# A nanobody against ribosomal protein uS10

The target is small ribosomal subunit protein uS10: MPKIRIKLRGFDHKTLDASAQKIVEAARRSGAQVSGPIPLPTRVRRFTVIRGPFKHKDSREHFELRTHNRLVDIINPNRKTIEQLMTLDLPTGVEIEIKTVGGGR

The starting binder is a 116-residue nanobody: EVKLVESGGGLVQPGGSLRLSCAASGSFFIPLMMGWYRQTPGKQRDLVADITIDGSTRYGDSVKGRFTISRDNTKNTVYLQMNSLKPEDTAVYYCYGVGIGNVKYWGQGTQVTVSS

This is the structural model for those sequences.
Amino acid sequence: MPKIRIKLRGFDHKTLDASAQKIVEAARRSGAQVSGPIPLPTRVRRFTVIRGPFKHKDSREHFELRTHNRLVDIINPNRKTIEQLMTLDLPTGVEIEIKTVGGGR
Amino acid sequence: EVKLVESGGGLVQPGGSLRLSCAASGSFFIPLMMGWYRQTPGKQRDLVADITIDGSTRYGDSVKGRFTISRDNTKNTVYLQMNSLKPEDTAVYYCYGVGIGNVKYWGQGTQVTVSS
């Protein structure tokens, strides 16, 4: 069964979820079947900034950068589905990766 | 950053054939739609053909029956087989792609010249 797999990545989970929902709604309006959005593991990067030399004090600050991931599958898309996706208005800060999955086409 | 690279243009006689290719660089991005526009000097770009990620095609009226568009999603490449070429087909052919959210990509163009 042919499908389009869309992975969304971003730092702001609210923006990411809103974008994923727009994709789901557009695909459903076209009559395609939709699976997801499915949260994938959040990537967390942690880093420490050392502030100046202090002879008698430990001066460290810890920061986290969280990259959120969501997966949406669109099953049996048609041309109307593709056109709906192309016309979406999505905010900045959402990275999108698309693959085709299944079928020999 | 996604880049489109065209190849296959050149000089051909009327009635001849050419095959254009356009590869999208970047292994992490597949355009939802890819295709070709052409432009003659002093005129706007005209649609030649496009093909969606699911394989649906569309052709300009002047090329129907003579041109065939196809794509290979595993190579992120679109092809345009141009048969029965006419002098009117002389133009710069631009590869074109569209992603989710109206993200558009253009190639640099390849010259096709049909002349005796």
């Amino acid at each position: 069964m042919p499908k389009i797999r869309i992975k969304l990545r971003g730092f702001d989970h609210k923006t990411l979820d809103a974008s994923a929902q727009k994709i789901v709604e557009a695909a459903r309006r076209s009559g395609a079947q939709v699976s997801g959005p499915i949260p994938l593991p959040t990537r967390v990067r942690r880093f420490t900034v050392i502030r100046g030399p202090f002879k008698h004090k430990d001066s460290r600050e810890h920061f986290e950068l969280r990259t959120h991931n969501r997966l949406v599958d669109i099953i049996n898309p048609n041309r109307k589905t593709i056109e709906q996706l192309m016309t979406l208005d999505l905010p900045t800060g959402v990275e999108i990766e698309i693959k085709t999955v299944g079928g020999g086409r | 950053e996604v880049k489109l690279v065209e190849s296959g243009g050149g000089l051909v006689q009327p009635g001849g054939s050419l095959r254009l290719s356009c590869a999208a660089s970047g292994s992490f991005f597949i355009p939802l739609m890819m295709g070709w526009y052409r432009q003659t000097p002093g005129k706007q770009r005209d649609l030649v053909a496009d093909i969606t990620i699911d394989g649906s095609t569309r052709y300009g009226d002047s090329v129907k029956g003579r041109f065939t568009i196809s794509r290979d999603n595993t190579k992120n490449t679109v092809y345009l087989q141009m048969n029965s070429l006419k002098p009117e087909d002389t133009a710069v052919y631009y590869c074109y792609g569209v992603g989710i959210g109206n993200v558009k990509y253009w190639g640099q163009g390849t010259q096709v010249t049909v002349s005796s």

Numbering runs sequentially along each chain, without an antibody scheme. All the structures and binding outcomes here are computed, and none is measured.

The site combines a helical face of the target, bearing R79, I82, L85 and M86, with the neighbouring strand from I96 to T100. The binder's L32 in CDR1 and I100 in CDR3 lie against this largely hydrophobic surface, while its G101 and N102 form backbone hydrogen bonds with target L85 and M86. In CDR2, binder D50 makes a salt bridge with target R79. Each design is built on, and compared with, the best design so far.

## 1. I30Q

I30Q, in CDR1, leaves predicted binding essentially unchanged. The isoleucine only grazes target I98, K99 and T100, whereas glutamine rests against I98 and K99. The closer contact brings no evident benefit, and the starting design stays.

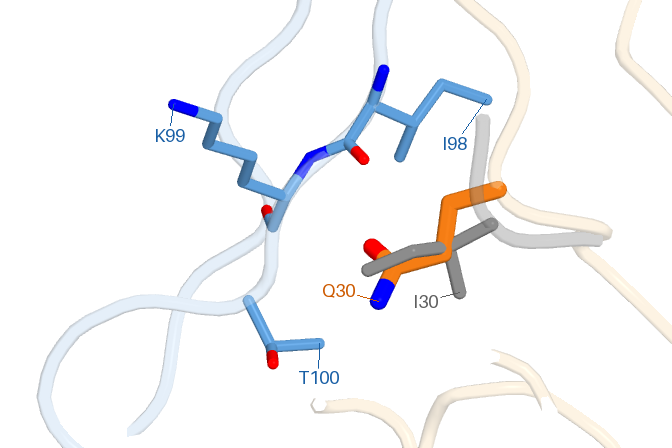
I30Q beside target I98, K99 and T100, with the old side chain gray, the new one orange and target residues blue. These views use one predicted model apiece and draw its polar contacts as dashes; only those that persist from model to model count as bonds in the text.

## 2. R58K

R58K, in CDR2, also makes no appreciable difference to predicted binding. The arginine puts a positive charge near target R79. Lysine packs against R79 but is still positive, and the replacement is set aside.

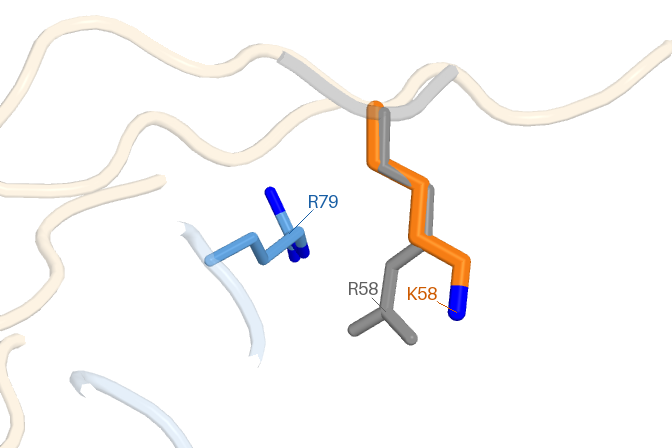
R58K next to target R79.

## 3. I30Q, R58K and V98S

Together, I30Q, R58K and the CDR3 replacement V98S are predicted to strengthen binding. Binder Q30 now adds a hydrogen bond to the backbone of target T100, K58 lies against the like-charged target R79, and S98 touches target M86 as valine did. The first two were neutral individually, which points to the serine or to the combination. All three are carried forward.

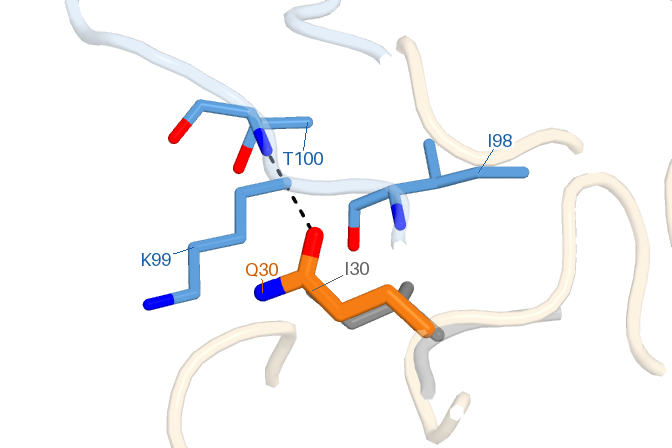
I30Q with target I98, K99 and T100.

## 4. I100P

I100P, in CDR3, gives a predicted loss. The isoleucine reaches target I6, I23, I96 and I98, while proline keeps only I96 and I98. Its short ring probably fills this hydrophobic pocket less well and may also constrain the loop. Isoleucine stays.

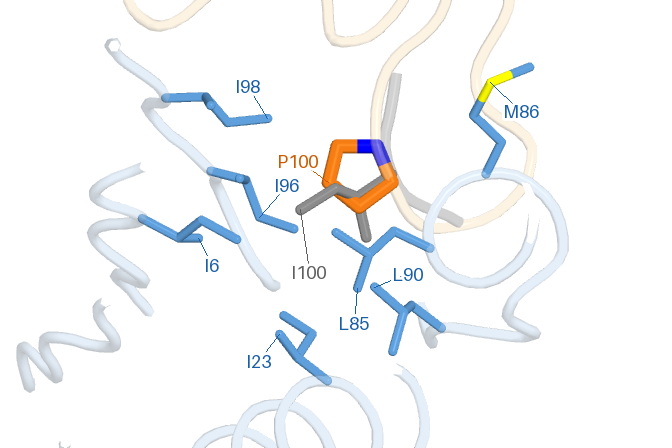
I100P among target I6, I23, I96 and I98.

## 5. S27Y, D50W and G101Y

Combining S27Y, D50W and G101Y is predicted to weaken binding greatly, and the complex can no longer be modelled reliably. Beforehand, binder S27 in CDR1 has no persistent contact, D50 pairs with target R79, and G101 bonds to the backbone of target L85. Tryptophan cannot supply the salt bridge, and tyrosine may crowd position 101, but the effects cannot be separated. None is kept.

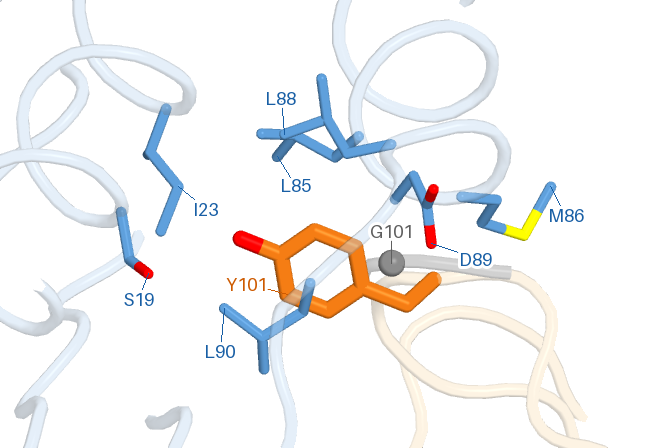
G101Y near target L85, M86, L88 and L90.

## 6. Q30I

The reversion Q30I has little effect on predicted binding. Isoleucine gives up the hydrogen bond to target T100 and only brushes I98 to T100, so that bond seems unlikely to explain the gain in design 3. Glutamine remains.

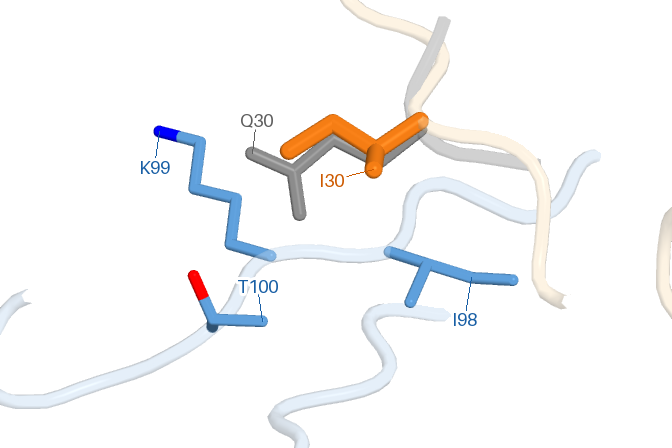
Q30I alongside target I98, K99 and T100.

## 7. S56G, K58R and S98V

A predicted loss follows from S56G, K58R and S98V together. In CDR2, glycine loses the backbone hydrogen bond that S56 makes to target R79, and arginine keeps the like charge without lysine's packing. Valine still touches target M86, while binder I100 loses target I23. No single replacement can be blamed, and all are dropped.

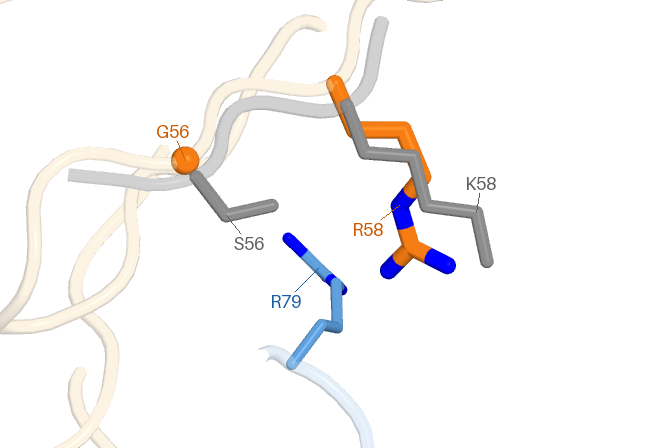
K58R and S56G around target R79.

## 8. S98V

S98V alone is predicted to weaken binding. Both side chains touch target M86, and with valine the binder even gains contacts, from I53 to target I82 and from S56 to target R79. The contacts therefore do not explain the loss. Still, this isolates serine as a contributor to design 3, perhaps because a small, unbranched residue lets CDR3 settle better. Serine stays.

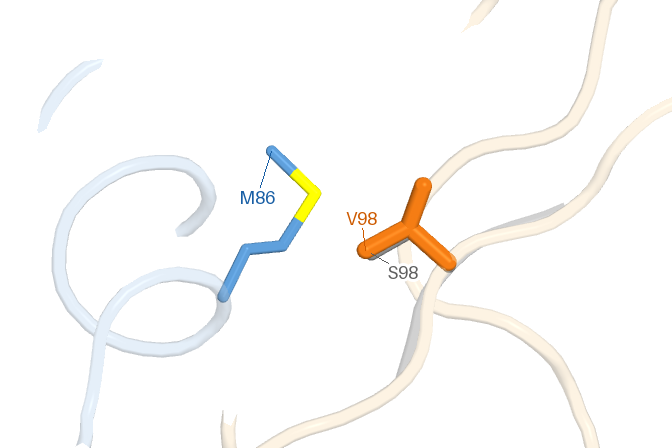
S98V against target M86.

## 9. D54N

With D54N, in CDR2, predicted binding holds steady. Aspartate skims target P77, N78 and I82, while asparagine's amide can donate a hydrogen bond and finds the backbone of P77. A bond at this edge may do little more than replace one to water, and it is not adopted.

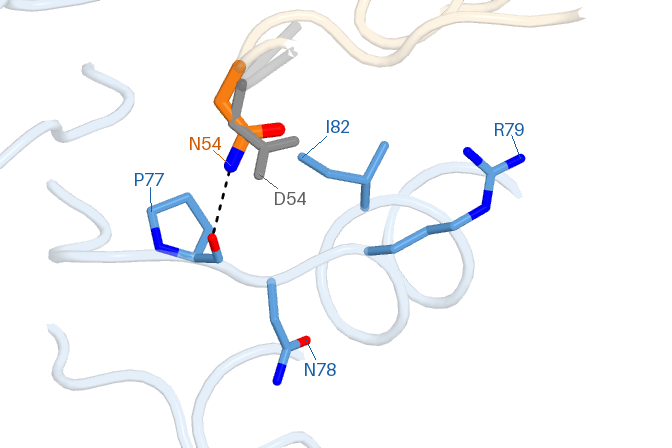
D54N near target P77, N78, R79 and I82.

## 10. Q30M

Q30M produces neither a predicted gain nor a loss. Methionine barely reaches target I98, giving up glutamine's contact with K99 and its bond to T100. Those interactions again look dispensable, though Q30 is retained.

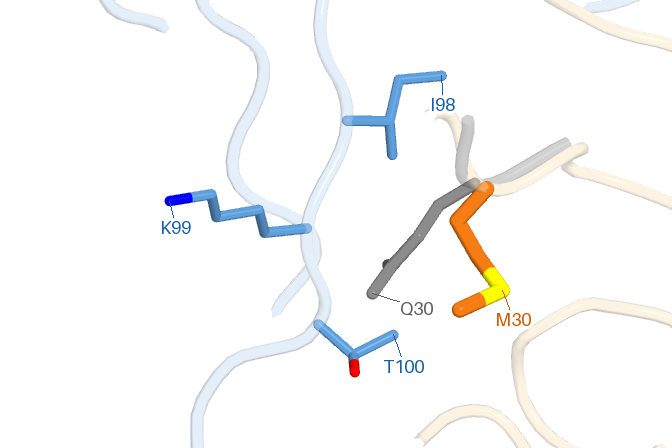
Q30M beside target I98, K99 and T100.

## 11. T57V, K58N and I100L

T57V, K58N and I100L together leave predicted binding about level. In CDR2, position 57 hardly meets target R79 with either side chain, and asparagine at 58 removes both the like charge and the packing there. Leucine keeps isoleucine's hydrophobic partners and adds target L90. It appears to fit the pocket, although opposing effects could cancel, and the set is not taken up.

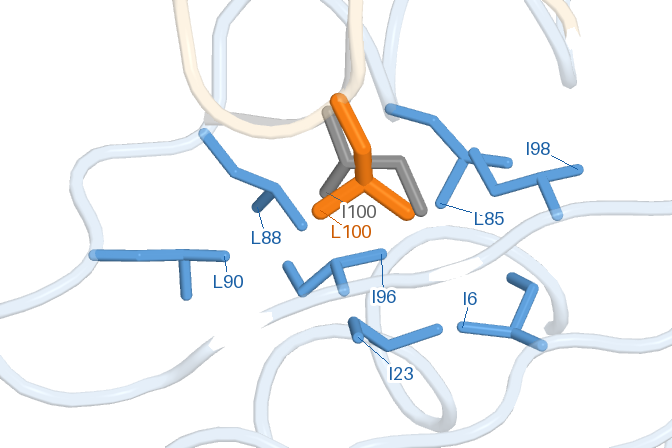
I100L among target I6, I23, L90, I96 and I98.

## 12. G99T

Predicted binding is much the same after G99T, in CDR3. Glycine grazes target M86, and threonine extends that faint contact to L85 and I98. There seems to be room for a side chain but little for it to grip, so glycine remains.

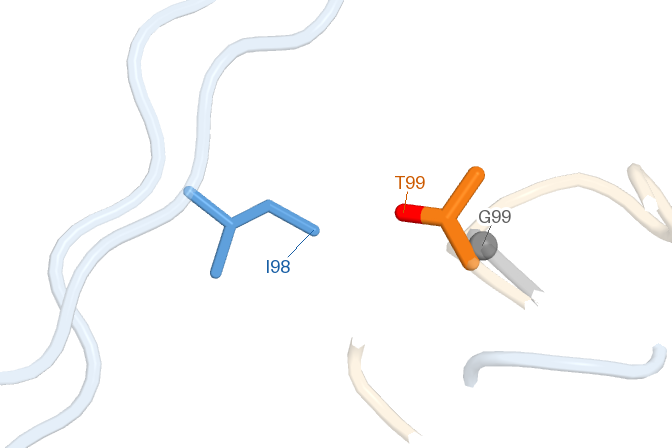
G99T near target I98.

## 13. G101E

G101E is predicted to weaken binding. The backbone bond to target L85 survives, and glutamate adds contact with L90. The cost may come from pressing a charged side chain against a hydrophobic residue, or from losing glycine's backbone freedom. The replacement is discarded.

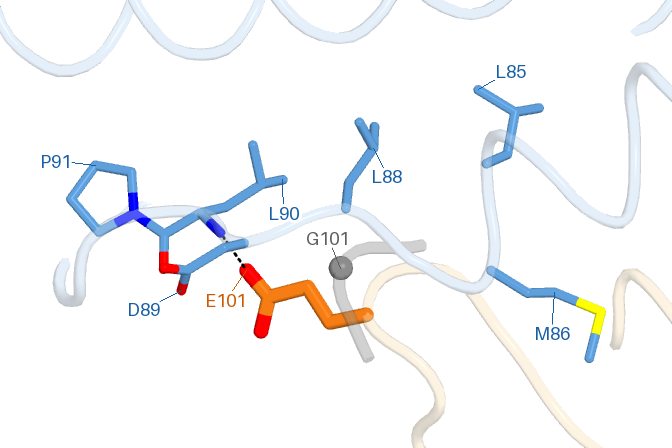
G101E near target L85, L88, D89 and L90.

## 14. Q30L

Q30L is neutral for predicted binding. Leucine lies against target K99 but loses glutamine's contacts with I98 and T100. Isoleucine, methionine, leucine and glutamine all fare similarly, suggesting a permissive position, and Q30 stays.

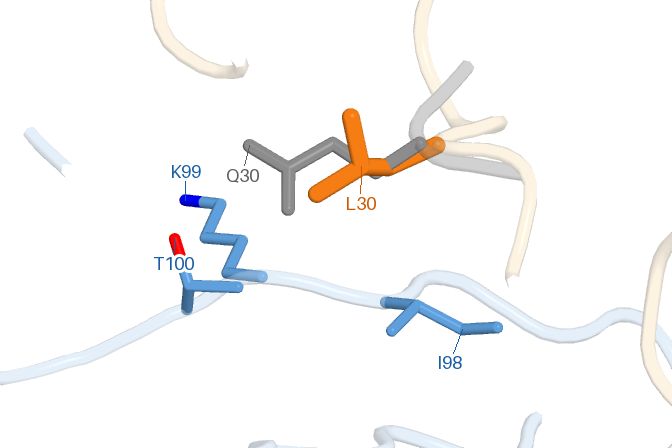
Q30L along target I98, K99 and T100.

## 15. S98T, I100L and N102M

The CDR3 replacements S98T, I100L and N102M give a predicted loss. Threonine still touches target M86, and leucine again adds target L90. Methionine keeps the backbone bond to target M86 and meets T87 and D89, but loses asparagine's backbone bond to L88. That lost bond, or a valine-like branch at binder position 98, could be responsible, though neither is tested alone here. None is carried forward.

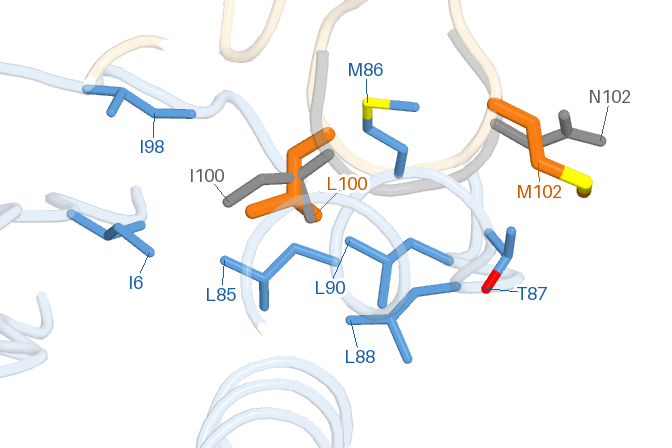
I100L and N102M with target I6, M86, T87, L88 and L90.

## 16. G101F

G101F brings a large predicted loss. The bond to target L85 persists and the ring contacts target L88, L90 and I96, but binder I100 loses target I6. Since a charged and a hydrophobic side chain both do worse here, the likely requirement is glycine's small size or flexibility. Glycine is kept.

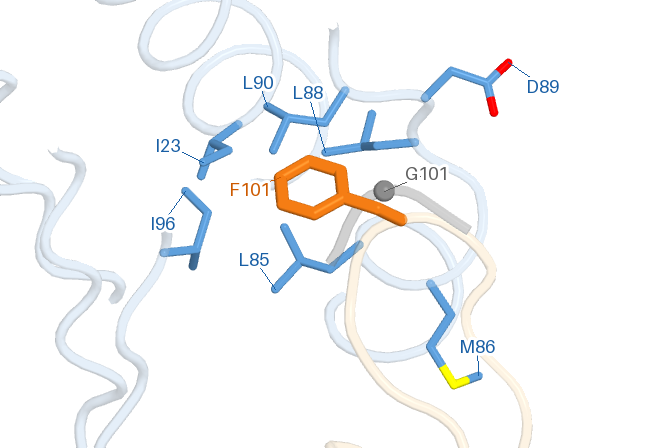
G101F near target L85, L88, L90 and I96.

## 17. L32S, S56T and I100F

L32S, S56T and I100F together are predicted to weaken binding severely, leaving no dependable model of the complex. Serine removes the leucine that spans target I82, L85, M86 and I98. Threonine adds a branch where the binder bonds to target R79, and phenylalanine may overfill the pocket by target I6 and I23. Any of these could contribute, and all are discarded.

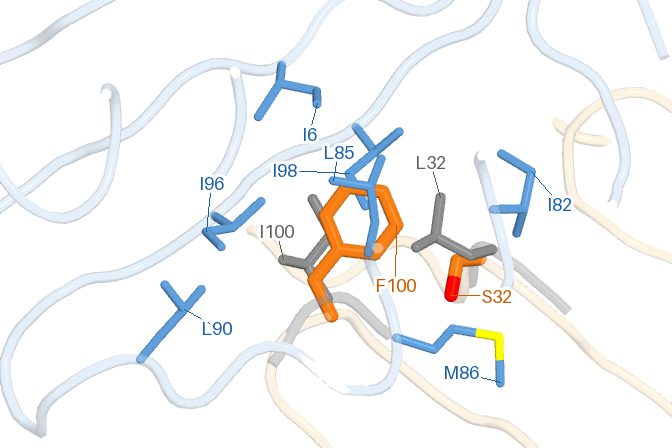
I100F and L32S among target I6, I82, L85, M86, I96 and I98.

## 18. P31L

P31L, in CDR1, is predicted to strengthen binding. Neither residue makes a lasting contact with the target, and binder I100 actually loses target I6, so the contacts offer no explanation. Removing proline's backbone restraint may let the loop sit more comfortably. Leucine joins the best design so far.

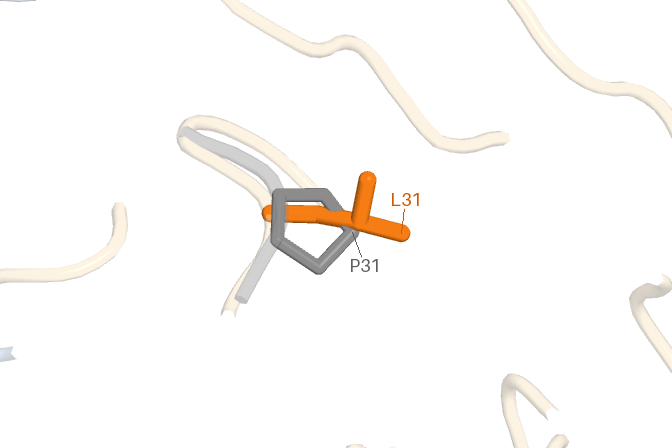
P31L, with no target residue close enough to be drawn.

## 19. F29S

F29S, also in CDR1, yields a predicted gain. Phenylalanine lies against target E97, and serine keeps that contact while adding a hydrogen bond to the backbone of target I98. Binder I53 also comes against target I82. A small polar residue plausibly suits this charged strand edge better than an aromatic ring does, and serine is kept.

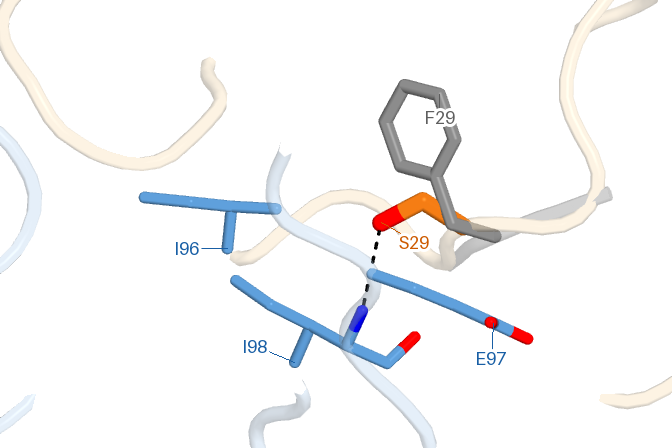
F29S beside target I96, E97 and I98.

## The final design

Design 19 is the best overall: EVKLVESGGGLVQPGGSLRLSCAASGSFSQLLMMGWYRQTPGKQRDLVADITIDGSTKYGDSVKGRFTISRDNTKNTVYLQMNSLKPEDTAVYYCYGSGIGNVKYWGQGTQVTVSS

It carries F29S, I30Q, P31L, R58K and V98S, with a confidently modelled interface and a large predicted gain over the start.

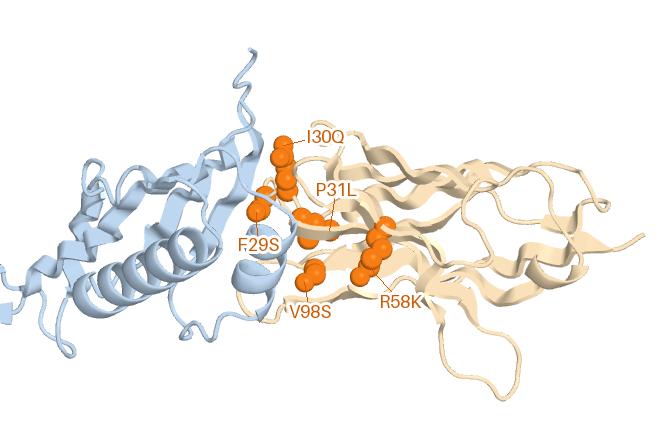
The final complex, with the target pale blue, the binder pale orange and side chains that differ from the start as orange spheres.

## What the target wants from a binder

The predictions favor aliphatic side chains over the target's hydrophobic centre. Binder L32 covers target I82, L85, M86 and I98, and binder I100 reaches toward target I23 and I96, where leucine appears tolerable and proline does worse. Binder M33 and I53 extend this surface, though neither is varied.

Around that centre, they favor serine over valine at binder position 98 and glycine at 101, with G101 and N102 bonding to the target backbone from L85 to L88. In CDR1, serine at 29 and leucine in place of proline at 31 are preferred, while position 30 accepts several side chains. Binder D50 and S56 hold target R79 in the final model, although their individual importance is untested.

The clearest things to avoid are a bulky or acidic side chain at binder position 101 and proline at 100. Extra contacts alone are a poor guide, since several replacements add them with no predicted gain.